# Mutating an antibody Fv against a Rhodobacterales Hpt domain

The target, an Hpt domain protein from Rhodobacterales: MIDWARVRELQDEIGADDFGEIVEVFMEEVEAAIGALPDADKGSELEELMHLIKGCAWNLGFRELGKLCAAGEAAAEAGNGGSVDIDAVMQAFEAAQKVFTEGLQEQRVA

The starting antibody Fv: VH: EVQLVESGGGLVKPGGSLKLSCTASGFTDNDPRESWVRQTPEKRLEWVAFIRGTGGNKYYPDTVKGRFTISRDNAENTLYLQMSSLKSEDTAIYYCAREDIVFMRYWGLGTTLTVSS VL: DIQMTQSPSSLSASLGGRVTITCKASQDIFINLAWYQHKPGKGPRLLIHYIKILVPGIPSRFSGSGSGRDYSFSISNLEPEDVATYYCLQERFYLSFGAGTKLELK

Computed backbone of the complex, before any changes:
């Protein structure tokens, strides 16, 4: 579900003082992009939104969300954007966000 | 190990044509976003062409639109830049660049185009 | 087209010192800002992406900050290998580079 090795790399790349801030920025970008999905055209707008979410997802270690958005990007590029399951993308984000937040709390307590 | 290698640069007279190549090796992704970027003698970096992995979507700035064409042979992992109607302002070192997920992370060493009478 | 106004055009600084380079975008580019190092005879090298995330293997003496339209890049504890030209790049709306900053050591 979450690539915790990637999360630890991200912590090292940013430093402890900035980690929480950059995570919040990534979450806000993904939330905004997901909110734009229902109104996006199924071509270039969808492709760019999938690309944006994919980048944020890979950096946060959201492996399933990243895979779904990589597939959605490819589908939109190929003219098959109508096949992209936006609800599945939204559900994958919500599930990953929950697991990620709970996992970070366990790291701080431990 | 990943690698990008440009070739095809040279000396061309104004109005001439030249085709650059960029061969990629060691990459495993299917739909890379790739670009041609040039460095002018004034040390400015300028984007000149952008292609999405399948080759269907191609983009150019106005400075080269209509004169430059980006293309990709996916079977050969080779990116091309066909340049025509060359001007002295096109003199530059030309780099190919390849995205890692979002940003252009991988770059070649460049190939030099000189447009001079 | 998004204009990236980079300053200064050149810097001269001492070993062990600190320098800061700025880029200003003509419109909001959100998180899509990267910093590159370029040395003659080599391809550009990605140092920082998403404003402040270091690429693996890049020393922590490189740092980035900013939001919206205004971005900064700093090098602390300068070393001889830092002599190069540095560029910002936005990738929110196609690609736009700053004009570059040439760094020299005194």
């Amino acid at each position: 579900m979450i690539d915790w090795a990637r999360v630890r790399e991200l912590q090292d790349e940013i430093g402890a003082d900035d980690f929480g801030e950059i995570v919040e920025v990534f979450m806000e970008e993904v939330e905004a992009a997901i909110g734009a999905l229902p109104d996006a055209d199924k071509g270039s707008e969808l492709e760019e939104l999938m690309h944006l979410i994919k980048g944020c997802a890979w950096n946060l270690g959201f492996r399933e969300l990243g895979k779904l958005c990589a597939a959605g990007e490819a589908a939109a590029e190929a003219g098959n954007g109508g096949s992209v399951d936006i609800d599945a993308v939204m559900q994958a984000f919500e599930a990953a966000q929950k697991v990620f937040t709970e996992g970070l709390q366990e790291q701080r307590v431990a | 190990e990943v690698q990008l290698v440009e070739s095809g640069g040279g000396l061309v007279k104004p109005g001439g044509s030249l085709k650059l190549s960029c061969t990629a090796s060691g990459f495993t992704d299917n739909d890379p976003r790739e670009s041609w970027v040039r460095q002018t003698p004034e040390k400015r970096l300028e984007w000149v062409a952008f292609i999405r992995g399948t080759g269907g979507n191609k983009y150019y700035p106005d400075t080269v639109k209509g004169r430059f064409t980006i293309s990709r042979d996916n079977a050969e992992n080779t990116l091309y830049l066909q340049m025509s109607s060359l001007k002295s302002e096109d003199t530059a070192i030309y780099y190919c660049a390849r995205e890692d997920i979002v940003f252009m992370r991988y770059w070649g060493l460049g190939t030099t185009l000189t447009v001079s009478s | 087209d998004i204009q990236m106004t980079q300053s200064p055009s050149s810097l001269s600084a001492s070993l062990g010192g600190r320098v800061t380079i700025t880029c200003k975008a003509s419109q909001d580019i959100f998180i899509n800002l990267a910093w590159y190092q370029h040395k003659p005879g080599k391809g550009p090298r990605l140092l920082i992406h998403y404003i402040k995330i270091l690429v693996p293997g890049i020393p922590s003496r490189f740092s980035g900050s900013g939001s919206g339209r205004d971005y900064s890049f700093s090098i602390s504890n300068l070393e001889p290998e830092d002599v190069a030209t540095y560029y910002c790049l936005q990738e929110r709306f196609y690609l736009s580079f700053g004009a570059g900053t040439k760094l020299e050591l005194k």

The site was largely helical and rich in acid. The heavy chain faced Glu47, Glu48, His51, Glu73 and Glu77, while the light chain covered a hydrophobic patch of Leu10, Ile14, Ile22 and Phe26, bordered by Glu13, Glu21 and Glu29. Antibody residues are marked VH or VL and numbered sequentially along each chain; unmarked residues belong to the target.

Every structure and outcome here was computed, and none was confirmed by experiment. Each mutant was built on and compared with the best design so far, called the parent.

1. Following VL N32F, the target was predicted to be bound far more weakly than by the parent. VL Asn32, in CDR-L1, had only grazed Leu52, and the mutant had no reliable pose. A phenyl ring may have been too bulky for a space that held a small amide.

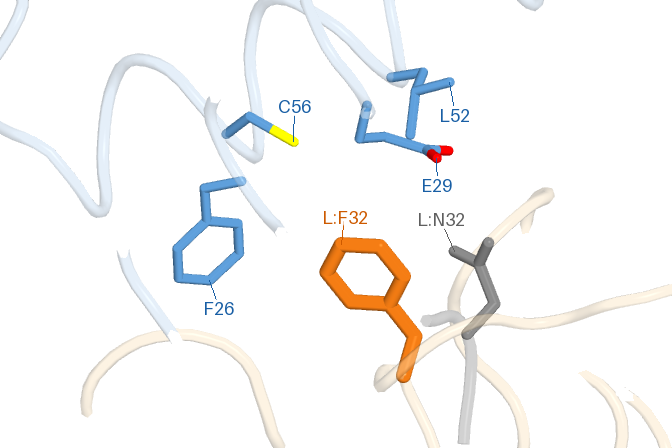
VL N32F near Phe26, Glu29, Leu52 and Cys56, with the old side chain gray, the new one orange and target residues blue. Dashes in these pictures mark polar contacts in a single prediction; the text goes by what most predictions agree on, which may be fewer bonds.

2. The VH R52H mutant bound less strongly than the parent in the prediction. VH Arg52, in CDR-H2, had formed salt bridges with Glu47 and Glu48. The histidine instead lay against Trp58 in a shifted pose, and VH Arg33 lost its hold on Glu48, His51 and Glu73. Shorter and mostly neutral, histidine probably could not anchor the loop to the acids.

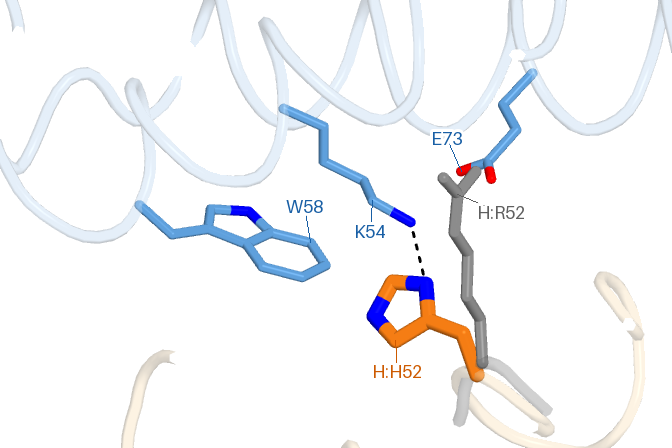
VH R52H with Lys54, Trp58 and Glu73, the old binder overlaid on the new pose.

3. Put simply, VL I31F/Y50W/P56F made the modelled binder stick much less tightly. VL Ile31 and VL Tyr50 had both rested on Phe26, while VL Pro56 only brushed Glu13. No dependable pose emerged. The larger rings may have crowded an already occupied surface, though no single mutation could be blamed.

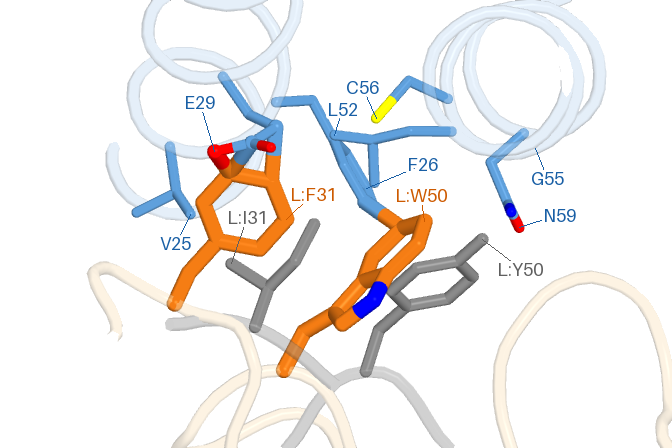
VL Y50W and VL I31F around Phe26, Glu29, Gly55 and Asn59.

4. Carrying VH I101W with VL R92L, the binder was expected to attach far less firmly. VH Ile101, in CDR-H3, had nestled against Lys54 and Trp58, and VL Arg92 had paired with Glu29. The mutant could not be placed with confidence; added bulk, the lost charge or both may have been responsible.

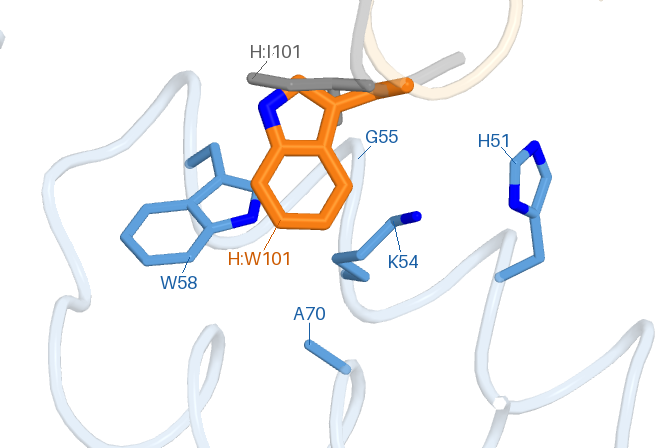
VH I101W overlaid on the parent's pose, near His51, Lys54, Gly55 and Trp58.

5. For VH G56N, the computation gave tighter binding, and this mutant became the parent. The CDR-H2 glycine had made no consistent contact, and the asparagine only skimmed Glu77. So faint a contact did not explain the gain.

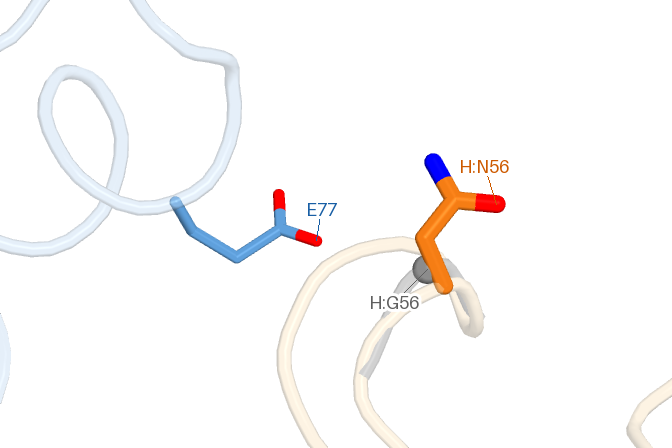
VH G56N beside Glu77.

6. Mutant VH I101D with VL K52L showed a large loss in predicted affinity. VH Ile101 had leaned on Trp58, and VL Lys52, in CDR-L2, had formed salt bridges with Asp18 and Glu21. There was no trustworthy pose to inspect. Both mutations made the binder more negative, plausibly a poor match for an acidic target.

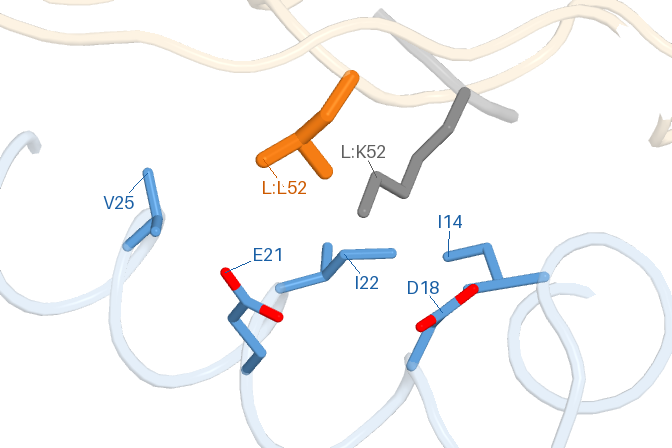
VL K52L among Ile14, Asp18, Glu21 and Ile22.

7. After VH G53P with VL L54R, the target was predicted to be bound better, and both mutations were kept. The CDR-H2 proline packed against Glu77, which the glycine had hardly reached, and VH Arg52 settled against it too. VL Arg54 retained the leucine's backbone hydrogen bond with Glu13 and added bonds to the backbone of Asp12 and Glu13. A stiffer loop and an arginine capping a helix end could each have helped.

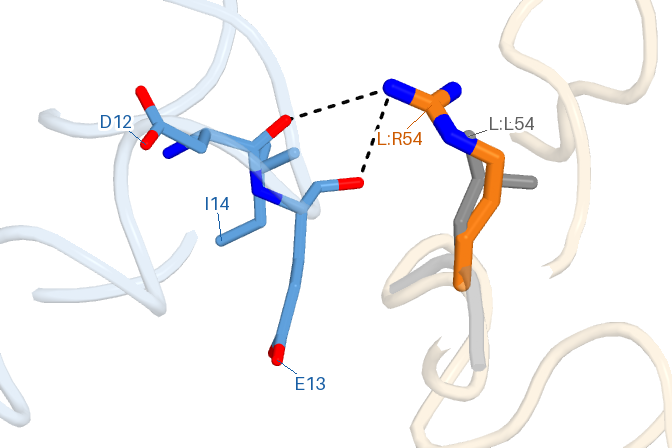
VL L54R next to Asp12, Glu13 and Ile14.

8. The VH R33Y with VL P56R mutant bound far less strongly in the model. VH Arg33, in CDR-H1, had paired with Glu47, Glu48 and Glu73 and lain against His51, whereas VL Pro56 had been marginal to the interface. Tyrosine cannot form salt bridges, and replacing proline can loosen a loop, but without a credible pose neither could be singled out.

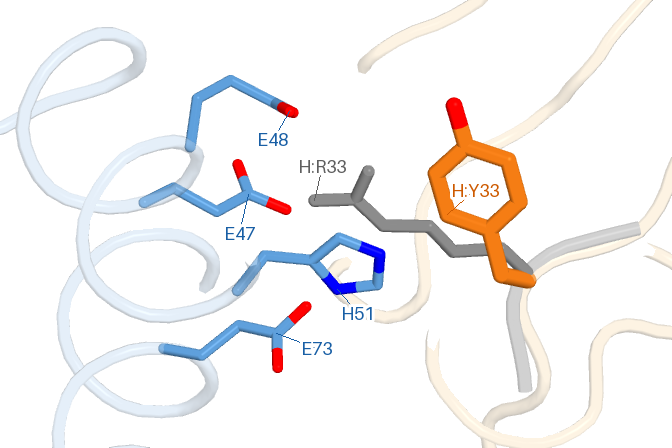
VH R33Y overlaid on the parent's pose, with Glu47, Glu48, His51 and Glu73.

9. VH V102Y with VL K52A/E91R made the binder stick much more tightly in the prediction, and this became the parent. VH Tyr102 extended the valine's packing from His51 to Leu52. VL Ala52 gave up the salt bridges to Asp18 and Glu21 but stayed on Ile22. In CDR-L3, VL Glu91 had found no stable partner, whereas the arginine paired with Glu48, a sensible charge reversal facing an acid. New hydrogen bonds also linked VH Ile101 to His51, and VL Ile31 and VL Asn32 to Glu29, suggesting a better overall seating.

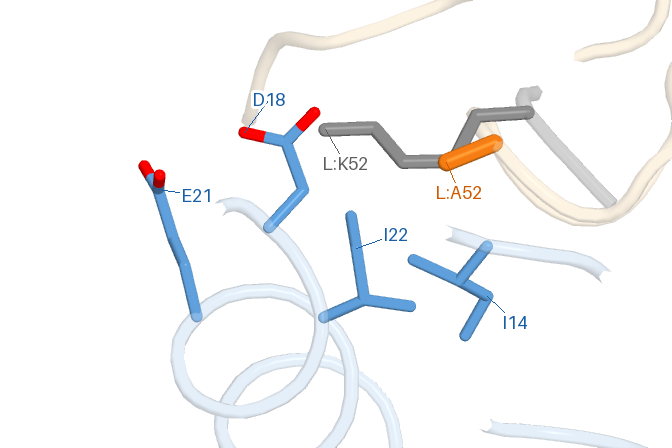
VL K52A with Ile14, Asp18, Glu21 and Ile22.

10. Carrying VH R33Y alone, the binder was expected to attach about as firmly as the parent, which was retained. The tyrosine kept the packing on His51 but lost the hydrogen bond to it and the arginine's salt bridges. Those were evidently dispensable here, perhaps because VH Arg52 and VL Arg91 could serve the same acidic cluster. This cast suspicion on VL P56R in mutant 8, although that parent had lacked VL Arg91.

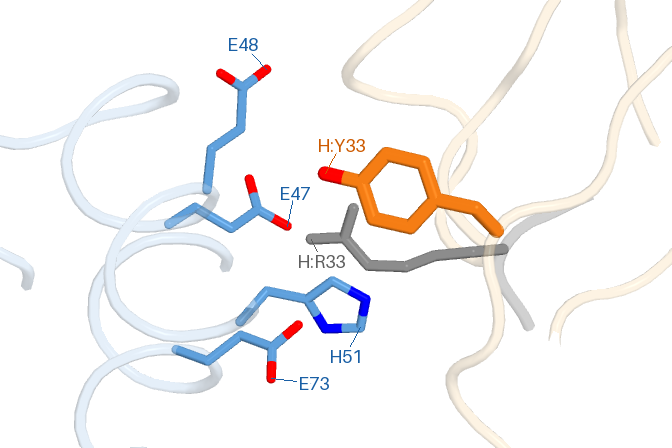
VH R33Y facing Glu47, Glu48, His51 and Glu73.

11. Computed binding for VH R33Y/T54G was essentially unaltered, so the parent stayed. Again without the salt bridges, the tyrosine sat on His51, this time also hydrogen bonding to Glu73. VH Thr54 had packed against Glu77 and hydrogen bonded to it, while glycine scarcely met it. Those contacts apparently mattered little, or were offset.

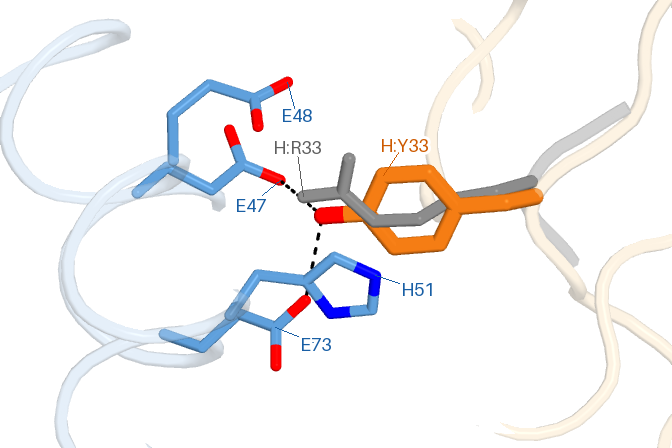
VH R33Y from the R33Y/T54G mutant, with Glu47, Glu48, His51 and Glu73.

12. Mutant VL I31L/I51N came out with a large drop in predicted affinity. VL Leu31 still touched Val25 and Phe26 but lost the isoleucine's packing and backbone hydrogen bond with Glu29. VL Asn51 barely reached Ile22, on which the isoleucine had rested. Altered branching and a polar group beside a hydrophobic patch were both plausible costs.

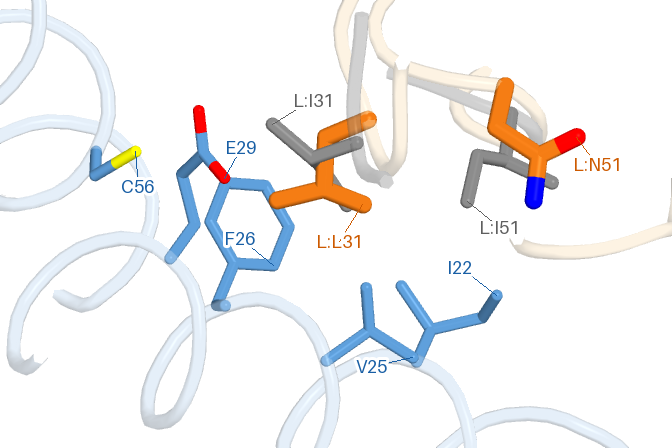
VL I31L and VL I51N near Ile22, Val25, Phe26 and Glu29.

13. With VH N57K and VL F30H/I31N, the target was predicted to be bound far worse, and no convincing pose was found. VH Asn57 had only brushed Glu47 and Glu77, and VL Phe30 had done the same with Val25 and Glu29. VL Ile31 had been well seated on Val25, Phe26 and Glu29, so making it polar was the likeliest cause, though unproven.

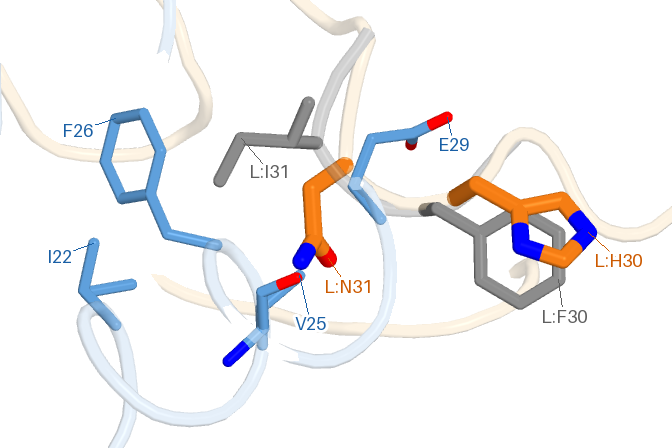
VL I31N and VL F30H overlaid on the parent's pose, by Ile22, Val25, Phe26 and Glu29.

14. The VH R33Y/R52S with VL A52L mutant was modelled as binding less strongly. VH Tyr33 hydrogen bonded to Glu47 and Glu73, and VH Ser52 turned to Glu77, but the salt bridges of both arginines were gone. VL Leu52 reached beyond Ile22 to Ile14 and Asp18, while VL Ile51 slipped off Ile22. Since VH R33Y alone had been neutral, losing VH Arg52 or enlarging VL Ala52 probably accounted for the decline.

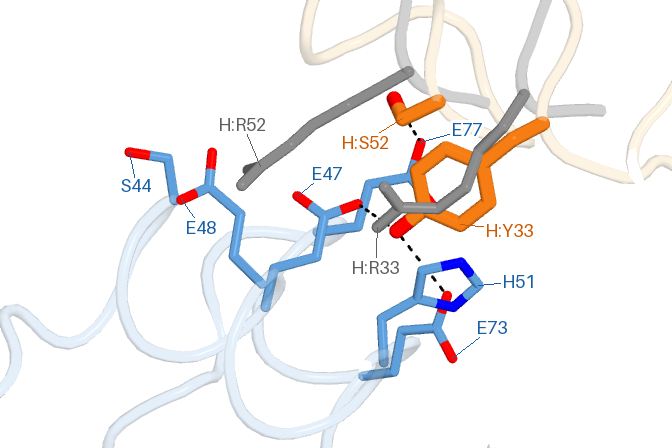
VH R33Y and VH R52S with Ser44, Glu47, Glu48, His51, Glu73 and Glu77.

15. VH I101N left the binder sticking about as before in the prediction, and was not adopted. The isoleucine's packing on Gly55 and backbone hydrogen bond to His51 gave way to a hydrogen bond with Asn59. This looked like an even trade, suggesting that the position did not need to be hydrophobic.

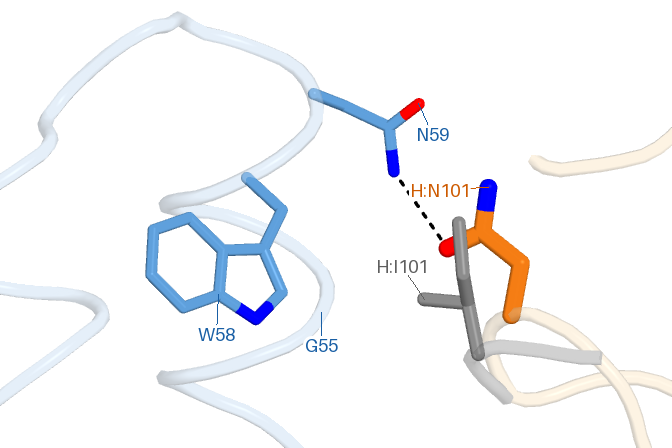
VH I101N near Gly55, Trp58 and Asn59.

16. Carrying the reversion VH Y102V, the binder was expected to attach less firmly. Valine kept His51 but no longer reached Leu52. VL Ile31 lost its hydrogen bond to Glu29 and VL Arg54 one to Glu13, and new packing by VL Phe30 did not compensate. This isolated the tyrosine as a contributor to mutant 9, probably through its longer reach.

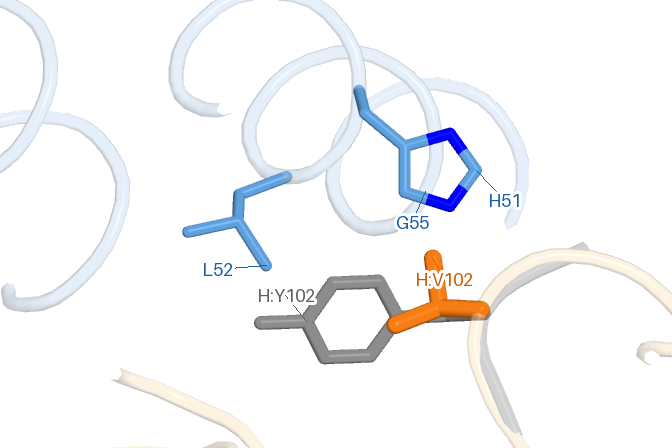
VH Y102V with His51, Leu52 and Gly55.

17. For VH P53D with VL A52R, the computed result was much weaker binding. VH Pro53 had lightly touched Glu47 and Glu77; the aspartate, possibly repelled by them, made no lasting contact. VL Arg52 restored salt bridges to Asp18 and Glu21 but lacked the alanine's contact with Ile22. VL Ile51 also left Ile22, and VH Arg33 lost Glu47. Either mutation could have unsettled the fit, and the new ion pairs did not rescue it.

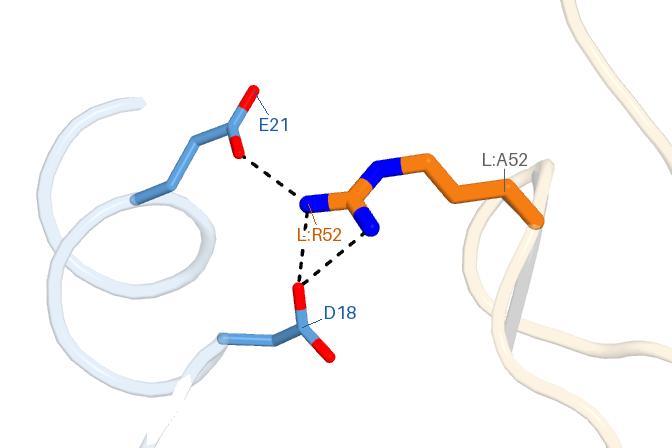
VL A52R with Asp18 and Glu21, the old binder overlaid on the new pose.

18. Mutant VH R33Y/R52Y/G55H showed a steep fall in predicted affinity and had no reliable pose. VH Gly55 had made no steady contact, but the arginines had been the heavy chain's charged grip on Glu47, Glu48 and Glu73. Losing VH Arg52 fitted the earlier declines, though crowding by the new rings may have contributed.

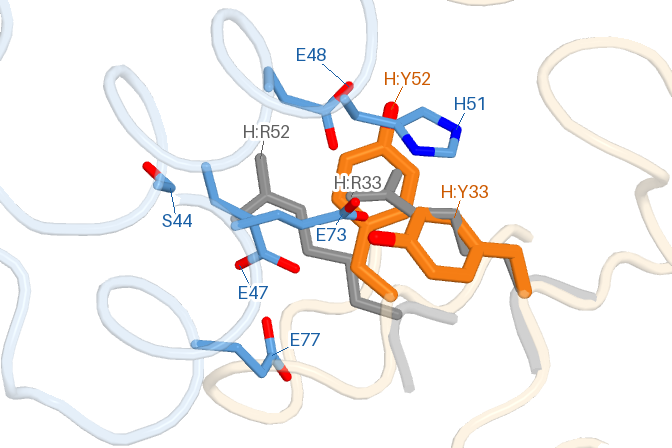
VH R52Y and VH R33Y overlaid on the parent's pose, near Glu47, Glu48, His51, Glu73 and Glu77.

The best design overall was mutant 9, which carried VH G53P/G56N/V102Y and VL K52A/L54R/E91R. It had a confidently modelled interface and was predicted to bind far better than the starting Fv.

Its sequence: VH: EVQLVESGGGLVKPGGSLKLSCTASGFTDNDPRESWVRQTPEKRLEWVAFIRPTGNNKYYPDTVKGRFTISRDNAENTLYLQMSSLKSEDTAIYYCAREDIYFMRYWGLGTTLTVSS VL: DIQMTQSPSSLSASLGGRVTITCKASQDIFINLAWYQHKPGKGPRLLIHYIAIRVPGIPSRFSGSGSGRDYSFSISNLEPEDVATYYCLQRRFYLSFGAGTKLELK

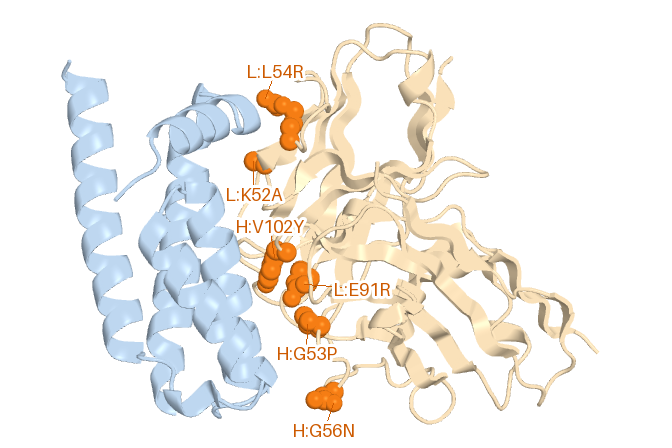
The final complex, with the target pale blue, the binder pale orange and side chains that differ from the start as orange spheres.

The predictions favored positive charge facing Glu47 and Glu48, supplied by VH Arg52 and VL Arg91. Every mutant that replaced VH Arg52 fared worse, while VL Arg91 was never tested alone. They also favored an aromatic side chain at VH 102 spanning His51 and Leu52. Nearby there was some freedom: in the best design, VH 33 accepted tyrosine and VH 101 asparagine.

On the light chain, the preferred arrangement kept VL Ile31, VL Tyr50, VL Ile51 and VL Ile53 on the hydrophobic patch around Ile22 and Phe26, with a small alanine at VL 52. Its edges were secured by VL Asn32 bonding to Glu29 and VL Arg54 to the backbone at Asp12 and Glu13, though the support for these individual roles came mostly from contacts and combined mutants.

The predictions argued against a bulky ring at VL 32 and, less directly, against larger rings or polar replacements over the hydrophobic patch and new acids at VH 53 or VH 101. Acidic as the target was, extra salt bridges did not guarantee better predicted binding; the favored design placed its charges while preserving the hydrophobic packing.